Designing a minibinder against a DUF3168 protein

The target is a DUF3168 domain-containing protein, or possibly one domain of it. The binding site lies mainly on its beta strands and adjoining loops.

Target sequence: MSNQAIAAALAQRLALLNLPTAYENAPFTPVAGQTFIAENFLPVATQAVGIASNSSDNFGGIYQVTVHAPTGSTKGAGYAMAKQVQDHFPRGLVLTYQGQPVTIMQSSQGPSFTDGDRWLVPVSINYRGFA

The starting binder is a helical protein of 75 residues: SRFELLRALSELVAELKREYGSDASSAFPFFLYFLGRGASPEEIARKTEKNASNLSEDQRRVLEELLREYRRAEQ

In silico complex, binder last:
């Protein structure tokens, strides 16, 4: 089990949406007026209390996907795309990358907000990976 | 480490969800957006204030608790 394999599984799943996507640590130049999504992989340290001495038994974390909509577009379109992302990662979905299973636990949508010339809708997707 | 910070914040959010409810704890994705971009606690505090009109009072209380934890972890 590795966080690299987990990140790859999540990114591969995200790519199936066929949306303009800013992948973490890759260049992305947004087109003016284009709504896009941006991903961040946020692994969480998981401690197996008293049973296992390493992190391989209980990988977990948050896959953050944020919708970036132009200010001046309707907020409904941004919320619809955020819902599209959430529906694409339903609770109980199992992803596999090179034999590594990753299970989607739940997701939540945060409040929309403005940053720069865009308004944003953040979606947090909780996942677990197992060795 | 960042992994341990995220664990501590996630545990704190679970406690805050019991206290303030699911609506207030939904402030966590807002916090995580900036944390994932490498924002410092001070930068997140400024973004919270700039976006105060988009946040409920209870969401702001949750964000204050998360910021307090983040600042503590940086010391």

All structures and outcomes here are model predictions, untested by experiment. Substitutions are always in the binder, and each mutant is built from and compared with the reference, the best design so far.

Problem: Binder L6, in helix 1, rests against target L42 and V44. What does L6E do?

Solution: The mutant ranks far lower. E6 finds no steady partner, the binder shifts, and its F3 loses a backbone hydrogen bond to target A45. A carboxylate probably suits this nonpolar patch poorly.

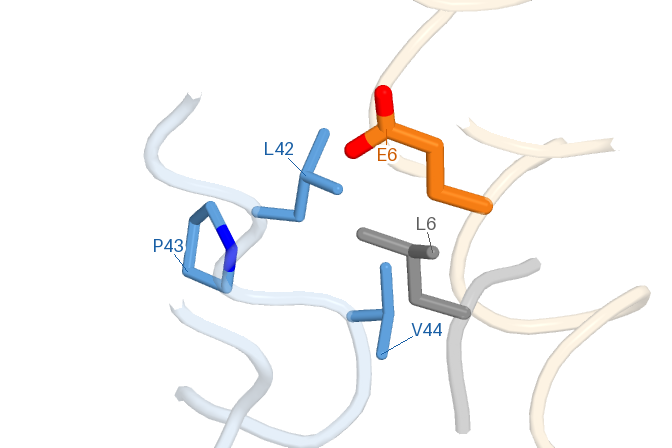
L6E near target L42, P43 and V44, with the old side chain gray, the new one orange and target residues blue. These views use one predicted model apiece and draw its polar contacts as dashes; the discussion ignores those that don't recur across predictions.

Problem: In binder helix 2, A27 has no steady contact and F34 lies against target F113. How does A27N+F34V fare?

Solution: It scores far below the reference. No reliable binding arrangement is predicted. Losing an aromatic contact may matter, but the two effects cannot be separated.

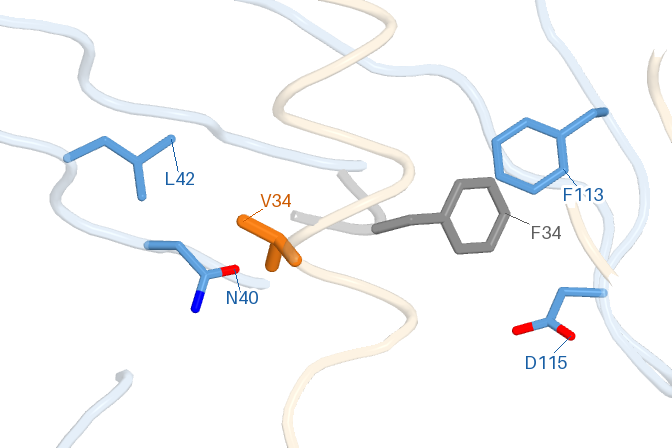
F34V with target N40, L42, F113 and D115.

Problem: What follows from L6V, which shortens the binder side chain touching target L42 and V44?

Solution: The ranking is essentially unchanged, and the reference stays. V6 keeps only the V44 contact. Compared with glutamate, this suggests that nonpolar character matters more than length.

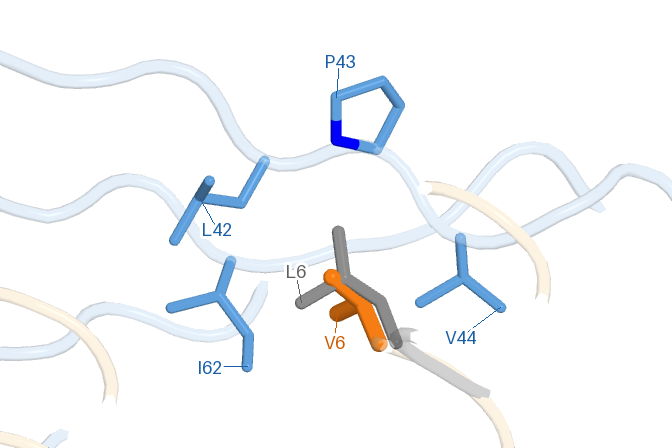
L6V with target L42, P43, V44 and I62.

Problem: Binder L12, in helix 1, makes no steady target contact. What is the effect of L12R?

Solution: It is computed to be favorable and enters the reference. R12 has no steady partner either, so contacts do not explain the gain.

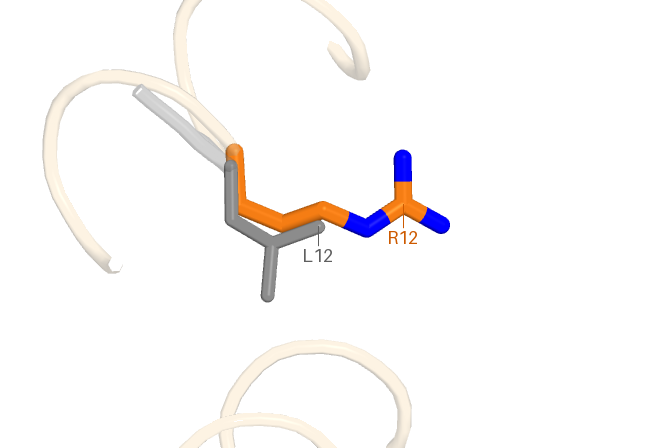
L12R, with no target residue close enough to draw.

Problem: Binder P29, in helix 2, touches target S108, G110, P122 and S124, and its backbone hydrogen-bonds to Q64. What does P29S do?

Solution: The modelled interaction gets stronger, and S29 is carried forward. It retains the target Q64 and P122 contacts and hydrogen-bonds to S124, while binder Y33 gains a backbone bond to target Q64. A small hydroxyl side chain seems to suit this partly polar surface.

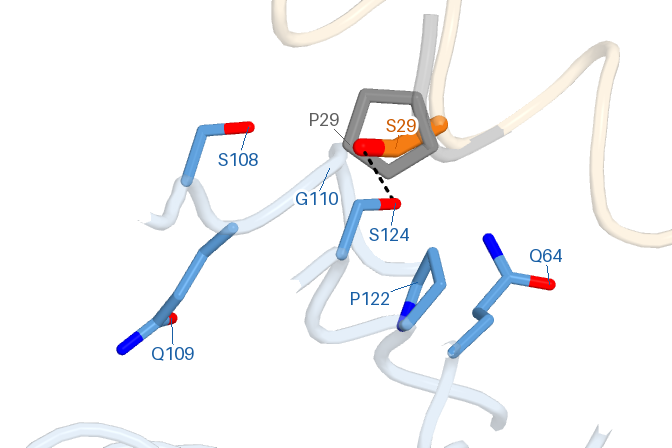
P29S with target Q64, S108, G110, P122 and S124.

Problem: Binder R7, in helix 1, lies along target V44, A45 and Q47. How does R7A compare?

Solution: It scores about level with the reference and is not adopted. A7 touches target A48 instead, so arginine's contacts appear dispensable.

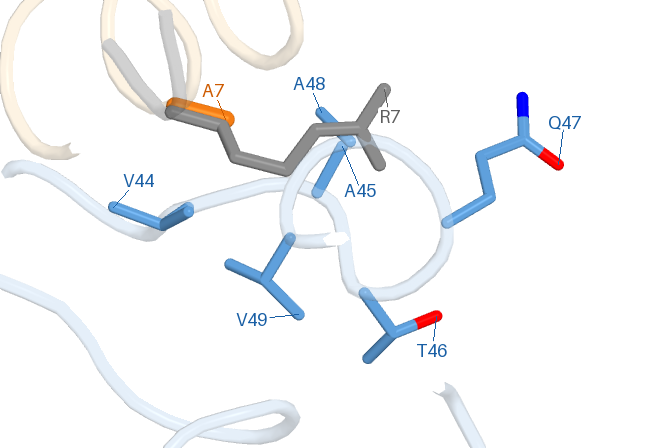
R7A beside the target stretch from V44 to V49.

Problem: Binder E4, in helix 1, grazes target A45, and binder Q59, in helix 4, grazes target P111. What comes of E4N+Q59E?

Solution: This mutant ranks higher and becomes the reference. Both contacts remain marginal, although binder N54 now reaches target W119. The cause is unclear, and neither substitution can take individual credit.

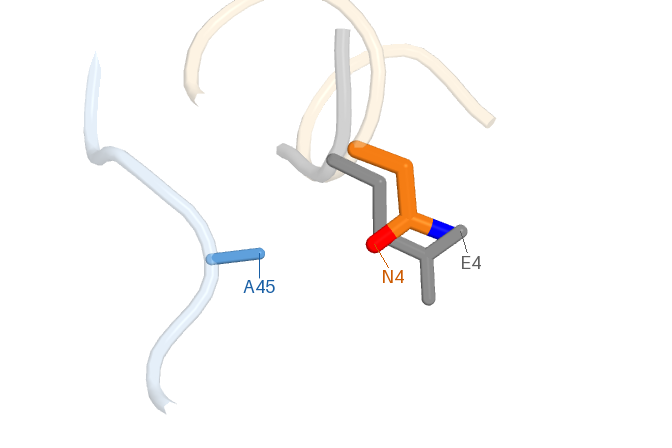
E4N near target A45.

Problem: Binder G36, in helix 2, only brushes target N40 and L42, while A73, in binder helix 4, has no steady contact. What about G36A+A73Q?

Solution: The pair is expected to enhance affinity, and both are kept. A36 settles against target N40, while Q73 stays unengaged. Binder R37 and N54 gain hydrogen bonds to target N40 and K75, respectively. Alanine may fill a small gap and steady the helix, though it is not tested alone.

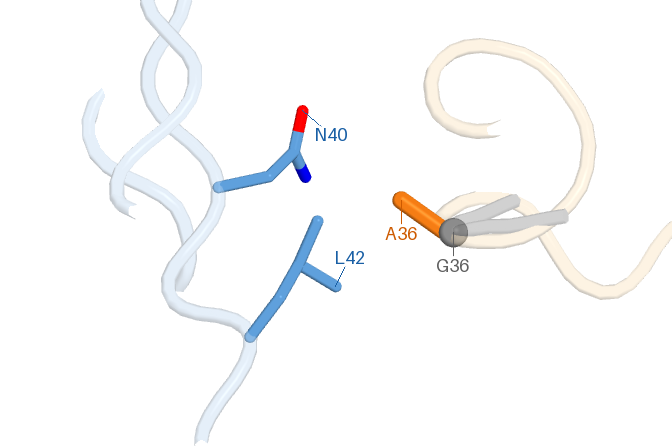
G36A with target N40 and L42.

Problem: Binder Y33, in helix 2, contacts target T66, H68, F113, D115 and L120, besides its backbone bond to Q64. What does Y33H do?

Solution: The modelled interaction gets weaker, so tyrosine stays. H33 hydrogen-bonds to target T66 and still touches F113 and L120, but loses Q64, H68 and D115. The smaller ring probably cannot span the same surface.

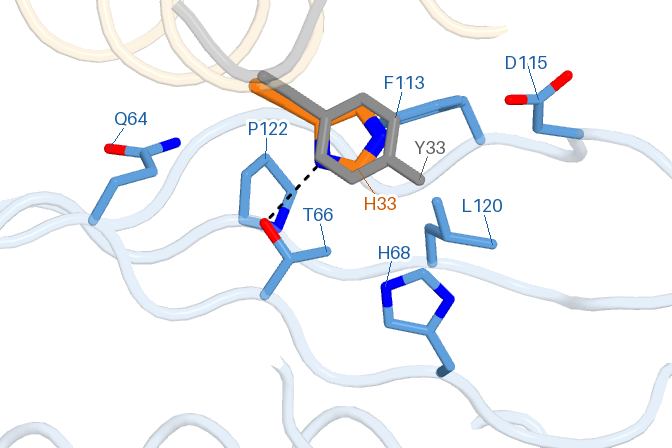
Y33H with target Q64, T66, H68, F113, D115 and L120.

Problem: Beside that same tyrosine, binder L32 sits against target L42 and I62. How does L32D+Y33F fare?

Solution: It ranks far lower and is discarded. The binder sits differently, with D32 only grazing target I51 and F33 keeping just target T66, F113 and L120. Putting a charge against nonpolar residues is a likely cost, but the missing tyrosine hydroxyl may contribute.

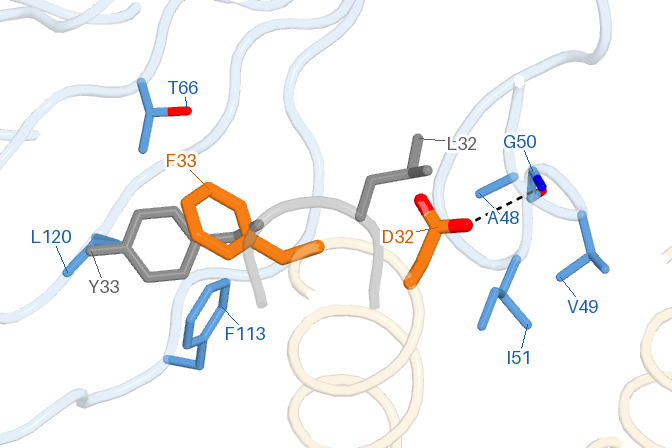
L32D+Y33F with target I51, T66, F113 and L120.

Problem: In binder helix 2, F30 touches target P111 and F113, and F34 touches target F113 and D115. What follows from F30S+F34Y?

Solution: The combination is computed to be strongly unfavorable and is dropped. Each new residue retains only target F113. Reduced nonpolar coverage is a plausible cause, though neither substitution is isolated.

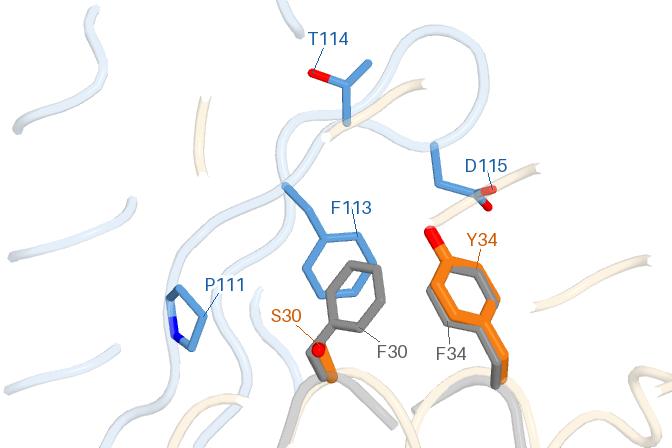
F30S+F34Y with target P111, F113, T114 and D115.

Problem: Binder K47, in helix 3, forms a salt bridge with target D115. What is the effect of K47Q?

Solution: It is expected to reduce affinity, so lysine remains. Q47 has no steady contact. Although binder Y33 gains a hydrogen bond to target D115, this apparently cannot replace the charge pair.

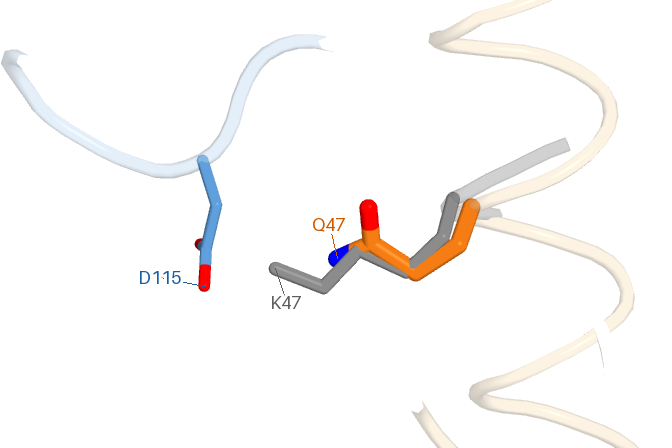
K47Q near target D115.

Problem: Binder R37, in helix 2, hydrogen-bonds to target N40. Binder N54, in helix 3, hydrogen-bonds to target K75 and touches F113 and W119. How does R37Y+N54V compare?

Solution: It scores far below the reference, which stands. Y37 still bonds to target N40, but V54 keeps only target F113. This points toward position 54, where valine offers no polar group, without clearing R37Y.

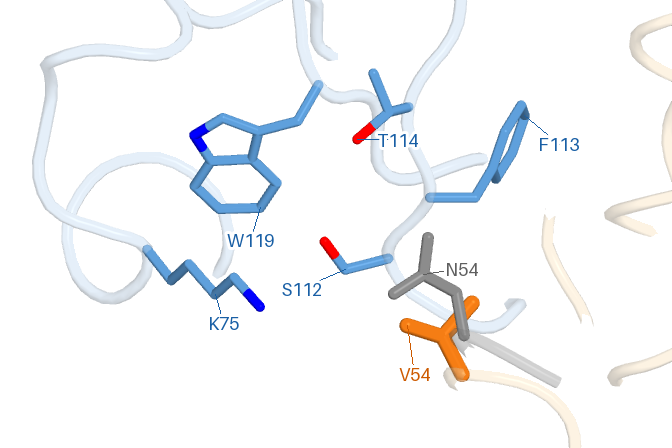
N54V with target K75, F113 and W119.

Problem: Binder F3, in helix 1, touches target P43 and A45, pairing backbones with A45. Binder N51, in helix 3, touches target F113 and hydrogen-bonds to T114. What does F3L+N51D do?

Solution: The mutant ranks lower and is set aside. L3 preserves the old contacts and adds target V44, whereas D51 loses both hydrogen bonds to target T114. Aspartate lacks the amide's hydrogen-bond donor and may be repelled by target D115, making it the likelier cause.

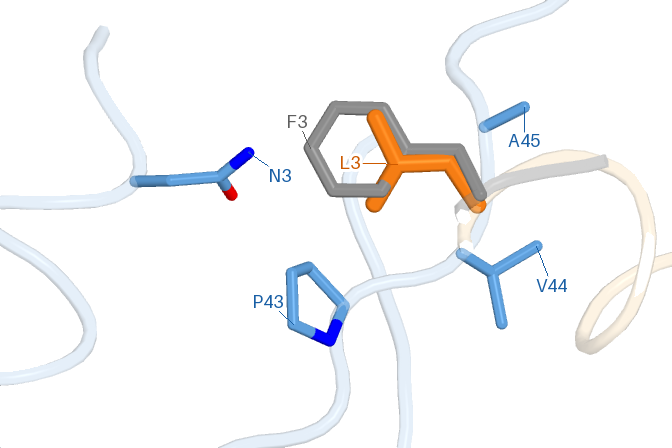
F3L with target N3, P43, V44 and A45.

Problem: What happens with N54P alone, at the binder residue contacting target K75, F113 and W119?

Solution: The modelled interaction gets much weaker, and asparagine stays. P54 merely brushes target S112, and binder N51 loses a bond to target T114. Proline probably distorts helix 3 as well as removing the amide.

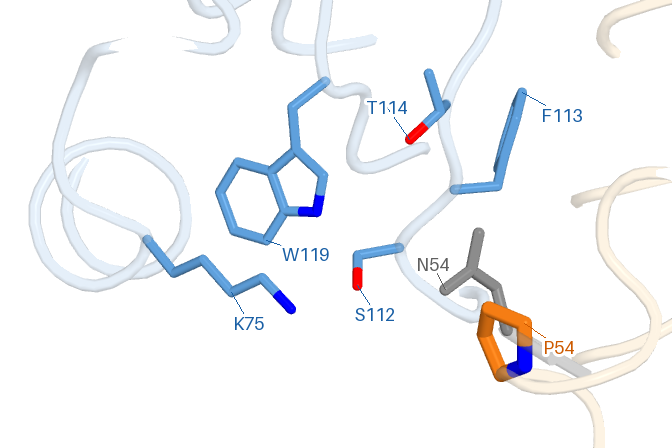
N54P with target K75, S112, F113, T114 and W119.

Problem: In the present reference, binder L6 rests on target L42. How does L6D fare?

Solution: It ranks far lower and is rejected. D6 only grazes target P43. As with glutamate, a negative charge appears ill suited to this nonpolar patch.

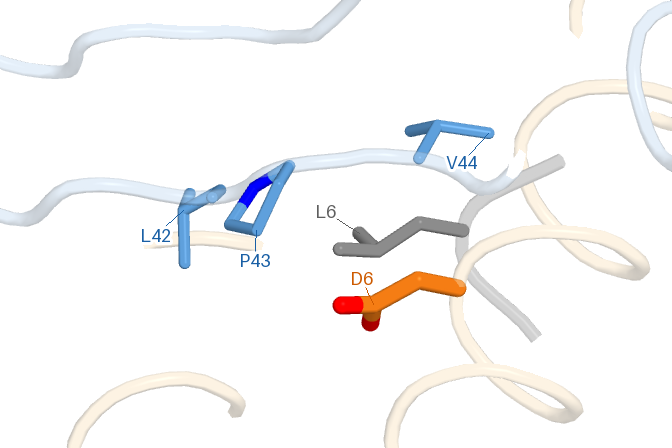
L6D with target L42, P43 and V44.

Problem: Binder S29 hydrogen-bonds to target Q64 and S124 and touches P122, while binder N54 meets target K75, F113 and W119. What comes of S29V+N54S?

Solution: The pair is computed to be unfavorable and is not kept. V29 touches more of the target, including S108 through G110, but loses the S124 hydrogen bond. S54 retains only target F113. Either loss could be responsible, and broader contact alone guarantees nothing.

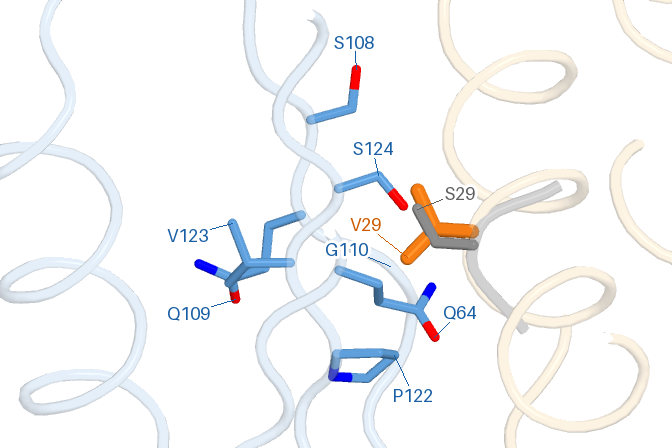
S29V with target Q64, S108, Q109, G110, P122, V123 and S124.

Problem: What does F3M do, where the binder's phenylalanine meets target P43 and A45?

Solution: It ranks about the same, leaving the reference in place. M3 keeps the backbone bond to target A45 and adds V44, so a ring seems unnecessary. Binder N54 loses its contact with target K75, suggesting that this contact is not essential.

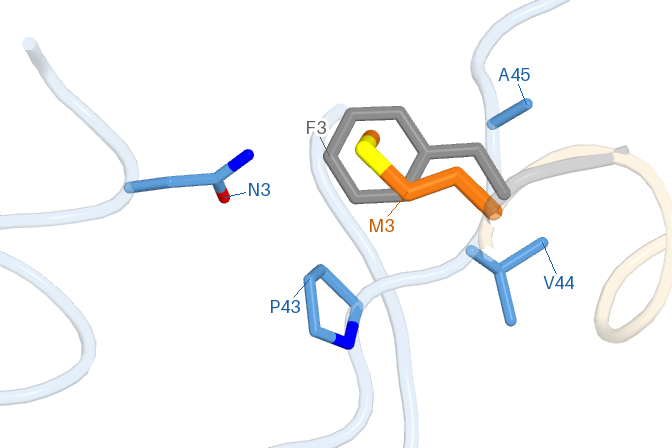
F3M with target N3, P43, V44 and A45.

The best design carries E4N+L12R+P29S+G36A+Q59E+A73Q. It ranks far above the start, and its interface is predicted with confidence.

Final sequence: SRFNLLRALSERVAELKREYGSDASSAFSFFLYFLARGASPEEIARKTEKNASNLSEDERRVLEELLREYRRQEQ

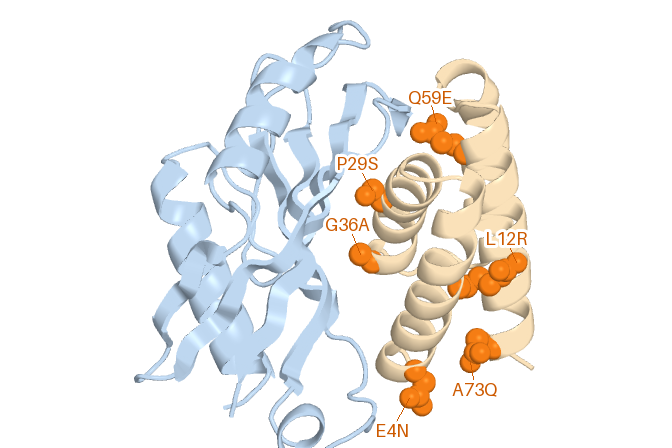
The final complex, with the target pale blue, the binder pale orange and side chains that differ from the start as orange spheres.

The predictions favor an interface centered on binder helix 2. There they prefer serine at 29 beside target S124, and tyrosine at 33 spanning target T66, H68, F113 and L120. On evidence from paired substitutions only, they also favor phenylalanines at 30 and 34 against target F113, leucine at 32 against target L42 and I62, and alanine at 36 near target N40.

Binder helix 1 does best with nonpolar side chains at 3 and 6 along target L42 through A45, with some freedom of shape, while position 7 tolerates alanine. In helix 3, the predictions favor lysine at 47 opposite target D115 and asparagine at 54 near target F113 and W119, and probably at 51 beside target T114. They argue against acids at 6 and probably at 32 and 51, histidine at 33, proline at 54, and giving up the salt bridge.